Biochemist: What is the target?

Structural biologist: Bacterial RuvC, an endonuclease that resolves Holliday junctions. The site is a stretch of strand and a neighboring helix, and the binder is a nanobody. All structures and binding effects here come from computation rather than measurement.

Biochemist: The target sequence is: MRILGLDPGIRCTGYGLIAVHSREPTLVDYGTITPPPDATMGERLAVLYDDLAQLIDMTKPDELAIEATFYGINVKSALILGQAKGVALLCAAHHRLPAAEYAPRKVKLATTGNGRAAKEQVQYMVQRILNMDHPPQPMDASDALAVAICHHQQRRLAGVGLSAKIPGA

The starting nanobody, numbered sequentially rather than by an antibody scheme, is: QVQLQESGGGLVQAGGSLRLSCAASGTTLSKYSMGWYRQAPGKEREFVATIFRGSLETYADSVKGRFTISRDNAKNTVYLQMNSLKPEDTAVYYCAVRSPGEFNDYYWGQGTQVTVSS

Predicted starting complex, target first:
Amino acid sequence: MRILGLDPGIRCTGYGLIAVHSREPTLVDYGTITPPPDATMGERLAVLYDDLAQLIDMTKPDELAIEATFYGINVKSALILGQAKGVALLCAAHHRLPAAEYAPRKVKLATTGNGRAAKEQVQYMVQRILNMDHPPQPMDASDALAVAICHHQQRRLAGVGLSAKIPGA
Amino acid sequence: QVQLQESGGGLVQAGGSLRLSCAASGTTLSKYSMGWYRQAPGKEREFVATIFRGSLETYADSVKGRFTISRDNAKNTVYLQMNSLKPEDTAVYYCAVRSPGEFNDYYWGQGTQVTVSS
């Protein structure tokens, strides 16, 4: 089973792919999608969609996990993040991928045990959990791997009846 | 600097087999995701198969069960075993290496022609 994690953004979208055949996740792939710096908003969204569609075709994920933003950011930033997330969710729907959304605090808690962890602490724990020789770079890709790990943890807890979070439709 | 050289292409009858090779220099392939892509005349380049750093293999639906990607780290070489070939498999086949980083940031080989006759 493969989980594709996303950290959506207009300037840079992180992605991370993990495989779970047993209880332990293994690293499959990670990286970023970065539209040209002088592209219009529409062009950036098109690059995100096209590259994500190609990534899904190439990696064959079974489920998608996206970091959600619910509180504490200004309206302009929320609208911009919403556009990138919307394109990612549309692409997932076109590929019939079940998608789940996770708050940043939940992602940090799942990877580090601390919902207020610094991004560097999350990055270190991602490296440890996935047995990587080096910390994942860049940080957007590290964040995306953390989202995928979070999804794996939530699925496992639901499977043992301790805590249920059903992936969103 | 990464350099890739494909070999093993040629003309084969439908139902036949070919084995493509991609030798790398300037790096150690075990650090990378390696893939095969193909481009038929008048079509866009399409994904065929990838072998990831963790040795997970993925395939395009059109080749699954017929093609096998593999890696020999001692020879710094990636292979594509193509069985049960069909005329629609006719294309130039490219080896590609993607380092961890930007999506679509690939090093490409020169390509090798595969032609499958009826």

Consider F52W with T58L. Do they raise, lower or preserve binding?

Structural biologist: They lower predicted binding greatly. In CDR2, Phe52 rests against target Val28, Asp29 and Thr59, while binder Thr58 hydrogen-bonds to the backbone of target Met58. The variant has no reliable pose. Tryptophan may be too bulky and leucine lacks the hydroxyl, so either could be responsible.

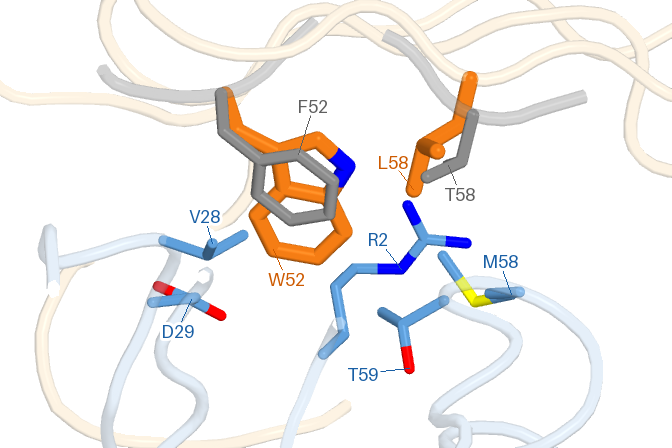
F52W and T58L near target Val28, Asp29, Met58 and Thr59, with old side chains gray, new ones orange and target residues blue. In every panel, a dashed line is a polar contact in that particular model; the text follows the consensus of the predictions, so the two can differ.

Biochemist: After Y32F, does the binder attach better?

Structural biologist: No, it is predicted to attach less well, and its placement becomes uncertain. Binder Tyr32, in CDR1, has no steady target contact, so the contacts don't explain this.

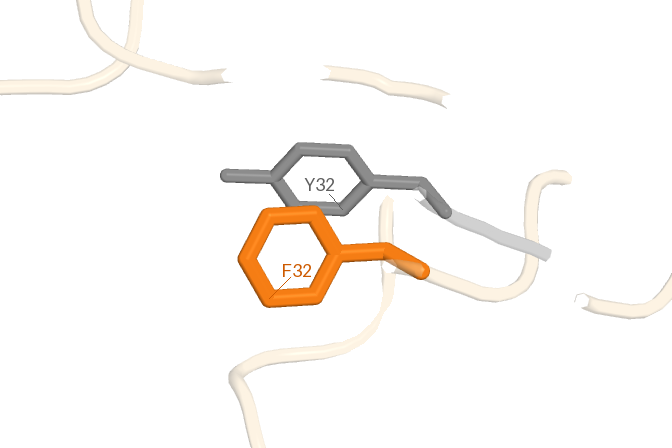
Y32F, with no target residue near enough to draw.

Biochemist: Do T50W and F103A improve binding?

Structural biologist: No, predicted binding is far worse, with no dependable pose. Thr50 in CDR2 only grazes target Met58. Phe103 in CDR3 nestles among target Tyr15, Ile33, Asp51, Gln54, Leu55 and Met58. Alanine would leave that partly hydrophobic hollow empty, though crowding by tryptophan could also contribute.

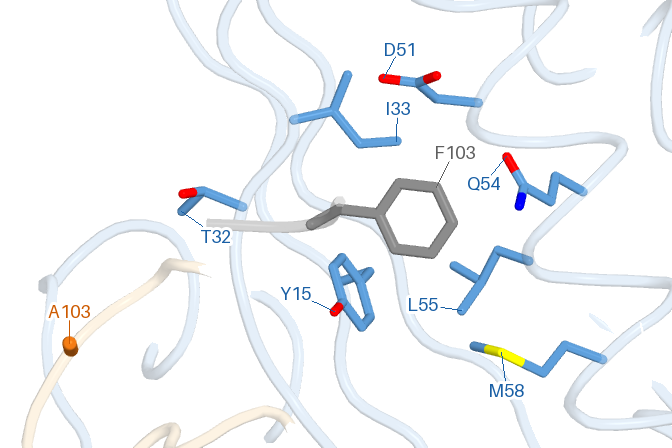
F103A laid onto the baseline pose, near target Tyr15, Ile33, Leu55 and Met58.

Biochemist: Are F52V and Y106L harmful or helpful?

Structural biologist: Very harmful, the prediction suggests, leaving no trustworthy pose. Valine probably cannot span target Val28, Asp29 and Thr59 as Phe52 does. Tyr106 in CDR3 merely brushes target Met58, but its share of the loss is unknown.

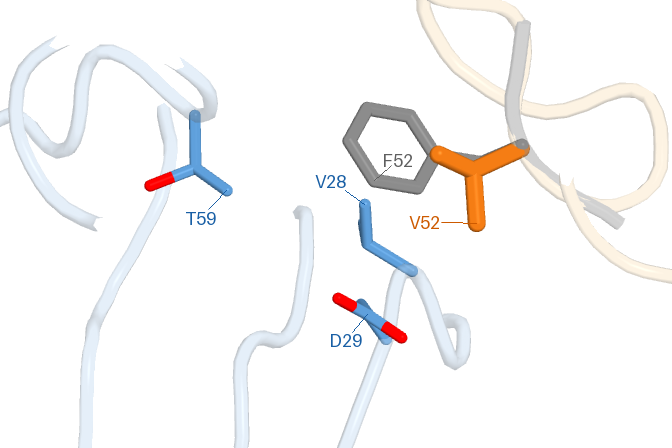
F52V laid onto the baseline pose, near target Val28, Asp29 and Thr59.

Biochemist: Consider P100I with E102G. Which way does binding move?

Structural biologist: Down, in the prediction, and the pose becomes uncertain. In CDR3, Pro100 lies against target Tyr30, while Glu102 hydrogen-bonds to target Thr32 and Thr34 and leans on Ile33. Losing proline's rigidity and glutamate's side chain may loosen the loop.

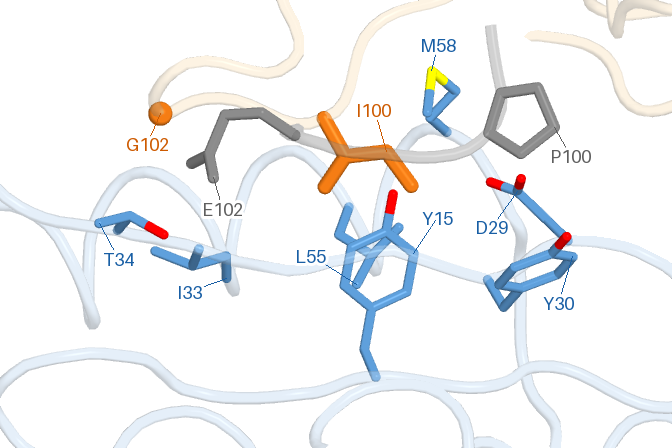
P100I and E102G laid onto the baseline pose, near target Tyr30, Ile33 and Thr34.

Biochemist: Does the binder attach better with G54P and L56I?

Structural biologist: Yes, it is predicted to attach better, and this becomes the baseline. In CDR2, Pro54 skims target Leu27 just as glycine does. Ile56 keeps leucine's contact with target Val28 but loses Arg2. The contacts show no gain; perhaps the more constrained residues steady the loop.

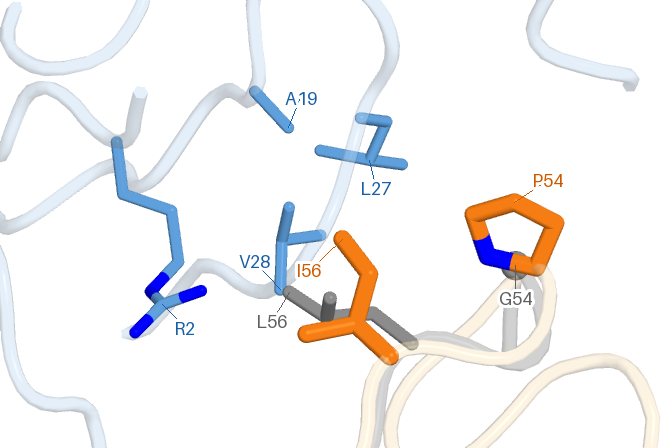
G54P and L56I near target Arg2, Leu27 and Val28.

Biochemist: Does E102G alone improve binding?

Structural biologist: No, predicted binding is far worse, without a reliable pose. Glycine has no carboxylate to accept hydrogen bonds from target Thr32 and Thr34, and no side chain to lay against Ile33, which probably explains the loss.

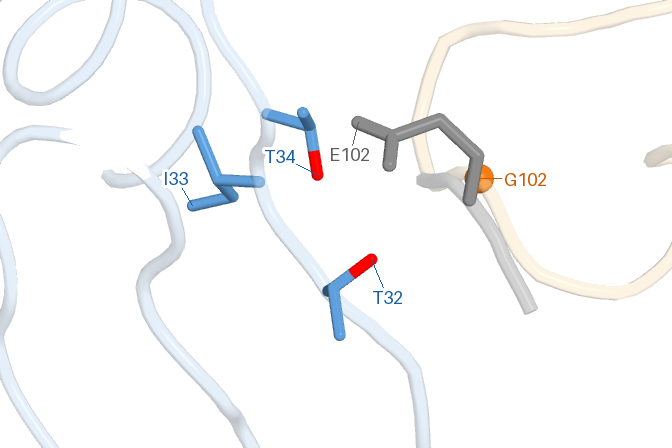
E102G near target Thr32, Ile33 and Thr34.

Biochemist: Are I56F and G101P harmful or helpful?

Structural biologist: Very harmful, by prediction, with no convincing pose. Phenylalanine may overfill Ile56's place on target Val28. Gly101 in CDR3 forms a backbone hydrogen bond with the backbone of target Thr32, and proline, rigid and lacking an amide hydrogen, could disturb that pairing.

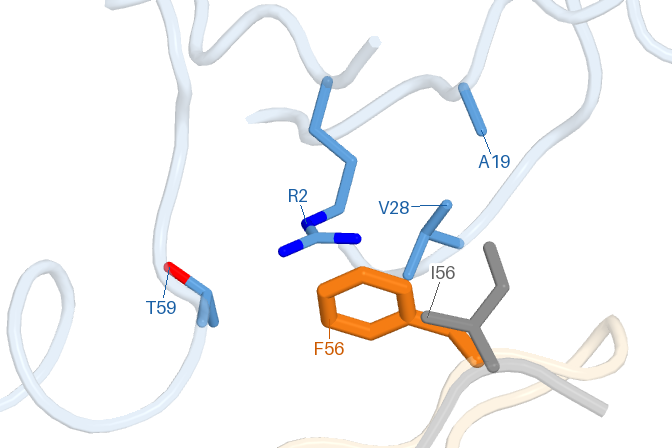
I56F laid onto the baseline pose, near target Arg2, Ala19, Val28 and Thr59.

Biochemist: Consider E102L with F103G. What happens to binding?

Structural biologist: It falls steeply in the prediction, and no pose is dependable. Leucine cannot make Glu102's side-chain hydrogen bonds to the target threonines, and glycine removes the ring lodged between strand and helix. Both losses plausibly matter.

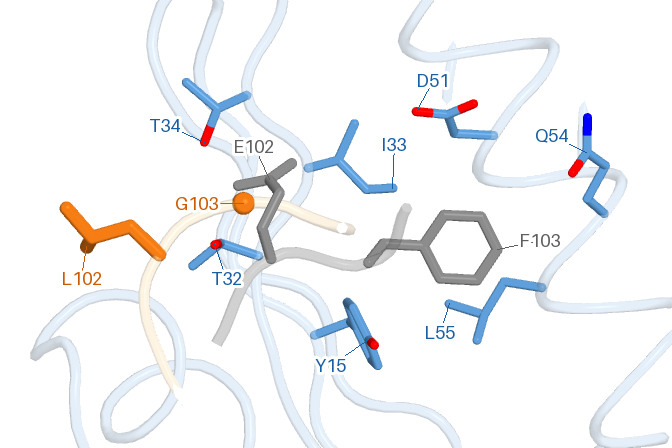
E102L and F103G laid onto the baseline pose, near target Tyr15, Thr32, Ile33, Thr34 and Leu55.

Biochemist: After I56V and G101S, does it attach better?

Structural biologist: No, it is expected to attach less well. Val56 still meets target Val28. Ser101 keeps the backbone pairing with target Thr32 and adds a hydrogen bond to it, while binder Arg53 gains a backbone bond with Val28 and a salt bridge with target Asp29. Those gains leave the decline unexplained.

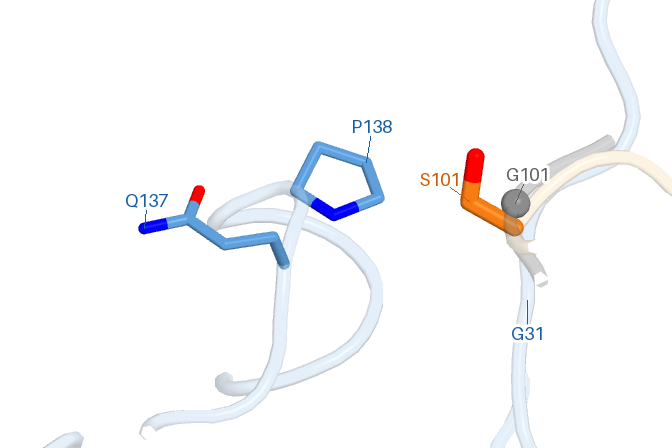
G101S near target Gly31, Gln137 and Pro138.

Biochemist: Do R53V and N104K improve binding?

Structural biologist: Yes, predicted binding goes up, and both enter the baseline. In CDR2, Arg53 rests on target Leu27 and Val28, which valine only grazes. In CDR3, Asn104's hydrogen bond to target Asp51 becomes a salt bridge from Lys104. That charge pairing is a plausible cause, though this step does not isolate it.

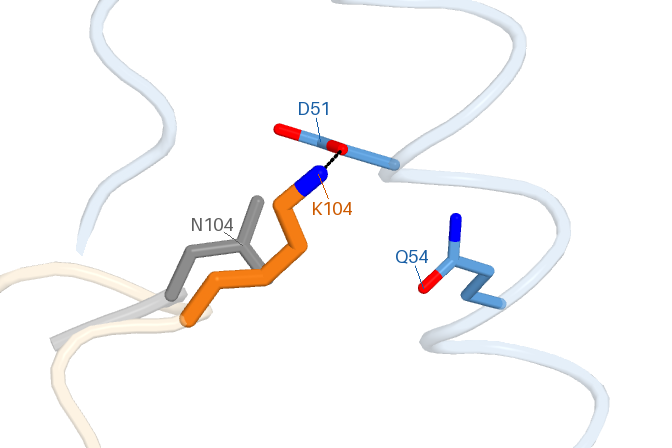
N104K near target Asp51 and Gln54.

Biochemist: Are F52Y and G101F harmful or helpful?

Structural biologist: Very harmful, according to the prediction, and the placement is unreliable. Tyrosine adds a hydroxyl to the ring lying on target Val28, Asp29 and Thr59. Phenylalanine adds bulk where Gly101 approaches the target's backbone. Either might fit poorly.

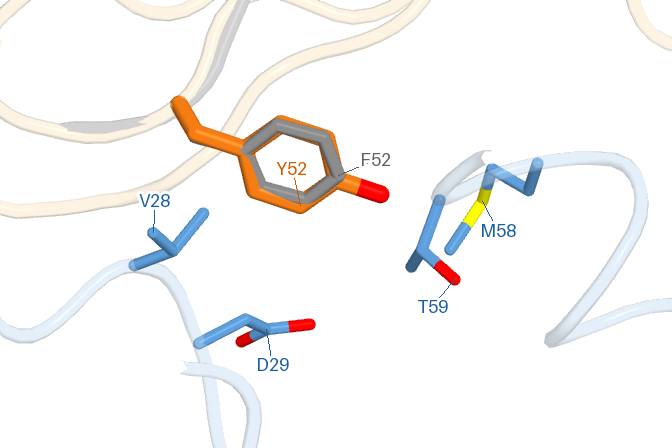
F52Y laid onto the baseline pose, near target Val28, Asp29, Met58 and Thr59.

Biochemist: Consider E102G on the current baseline. Does it raise, lower or preserve binding?

Structural biologist: It lowers predicted binding, though this time a pose survives. Gly102 just brushes target Thr32, and the hydrogen bonds to Thr32 and Thr34 disappear. Binder Phe103 also loses target Ile33, suggesting that glutamate helps seat its neighbor.

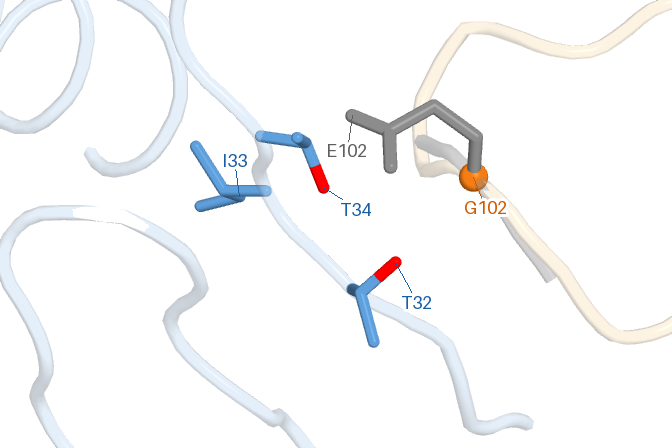
E102G beside target Thr32, Ile33 and Thr34.

Biochemist: Does it attach better with K31L and E102G together?

Structural biologist: No, it is predicted to attach far less well. The same losses appear at binder positions 102 and 103. The larger drop points to K31L, but neither lysine nor leucine at that CDR1 position steadily touches the target, so the contacts offer no reason.

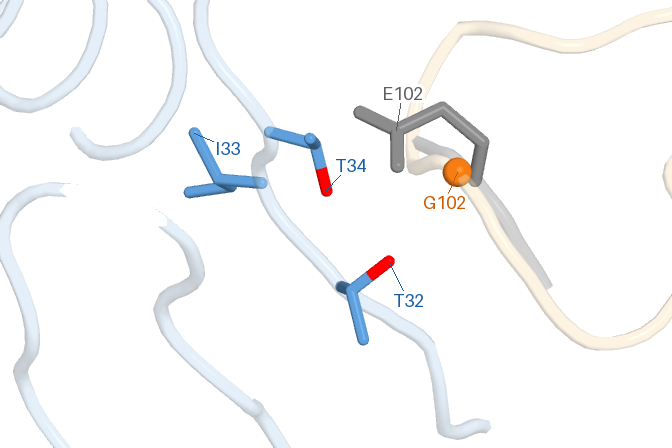
E102G, from the variant with K31L, near target Thr32, Ile33 and Thr34.

Biochemist: Do S33T and E102G improve binding?

Structural biologist: No, predicted binding is worse. In CDR1, Ser33 has no steady contact, while threonine lightly touches target Asp29. Binder Gly101 gains a hydrogen bond to target Thr32. Apparently neither makes up for losing Glu102's bonds and Phe103's contact with target Ile33.

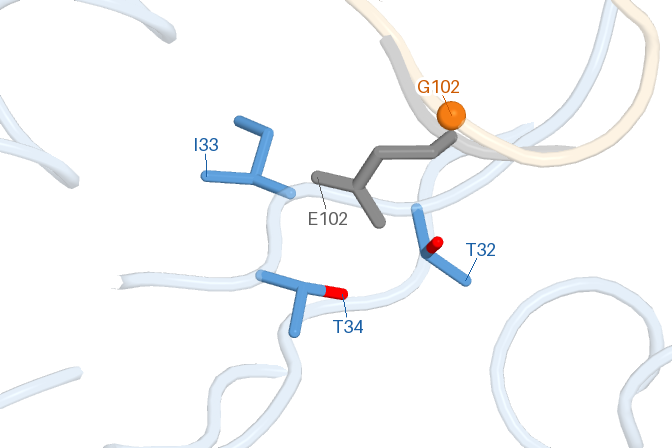
E102G, from the variant with S33T, near target Thr32, Ile33 and Thr34.

Biochemist: Is S55G harmful or helpful?

Structural biologist: Helpful, the prediction suggests, and it is kept. Neither serine nor glycine at this CDR2 position steadily contacts the target. However, binder Pro54 now settles against target Thr26 and Val28, and framework Phe47 reaches target Asp57. Glycine may permit a turn that seats the loop more closely.

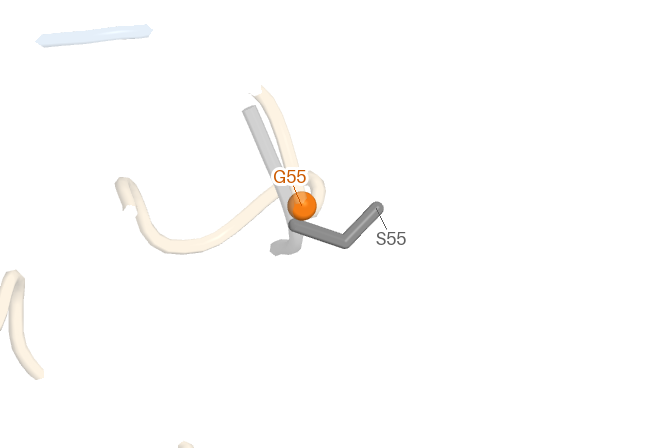
S55G, with no target residue near enough to draw.

Biochemist: Which design is best overall?

Structural biologist: The one carrying R53V, G54P, S55G, L56I and N104K. It is predicted to bind far better than the start, with a confidently modelled interface.

Its sequence is: QVQLQESGGGLVQAGGSLRLSCAASGTTLSKYSMGWYRQAPGKEREFVATIFVPGIETYADSVKGRFTISRDNAKNTVYLQMNSLKPEDTAVYYCAVRSPGEFKDYYWGQGTQVTVSS

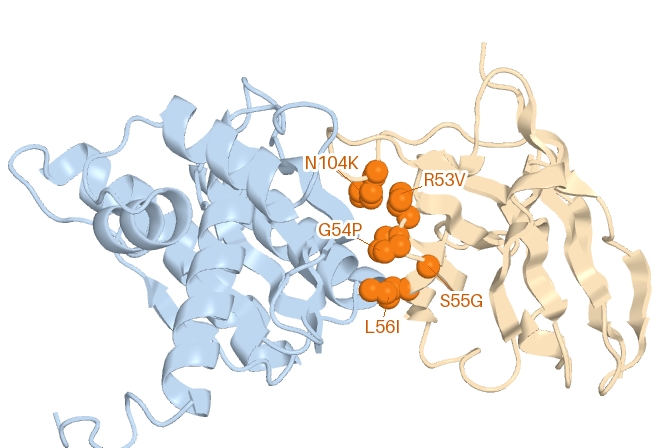
The final complex, target pale blue and binder pale orange, with side chains that differ from the start as orange spheres.

Biochemist: What does this target want from a binder?

Structural biologist: The predictions favor a CDR3 that pairs with the target backbone at Thr32, through Gly101 and Phe103. Glu102 has the best-supported role, offering a carboxylate to target Thr32 and Thr34. Phe103 supplies a large hydrophobic ring between strand and helix, and Pro100 covers target Tyr30. Positive side chains, Arg98 and Lys104, meet target Asp29 and Asp51.

In CDR2, they favor Phe52, Pro54 and Ile56 as nonpolar cover around target Val28, a flexible Gly55, and Thr58's hydroxyl for the backbone of target Met58. From the framework, Phe47 rests on the target helix and Asp61 pairs with target Lys60.

They disfavor removing Glu102's side chain. Shrinking Phe103, replacing Phe52 and enlarging Gly101 also look risky, though each appears only alongside another change. Binder Tyr32, and probably Lys31, seem best left alone despite having no steady target contact.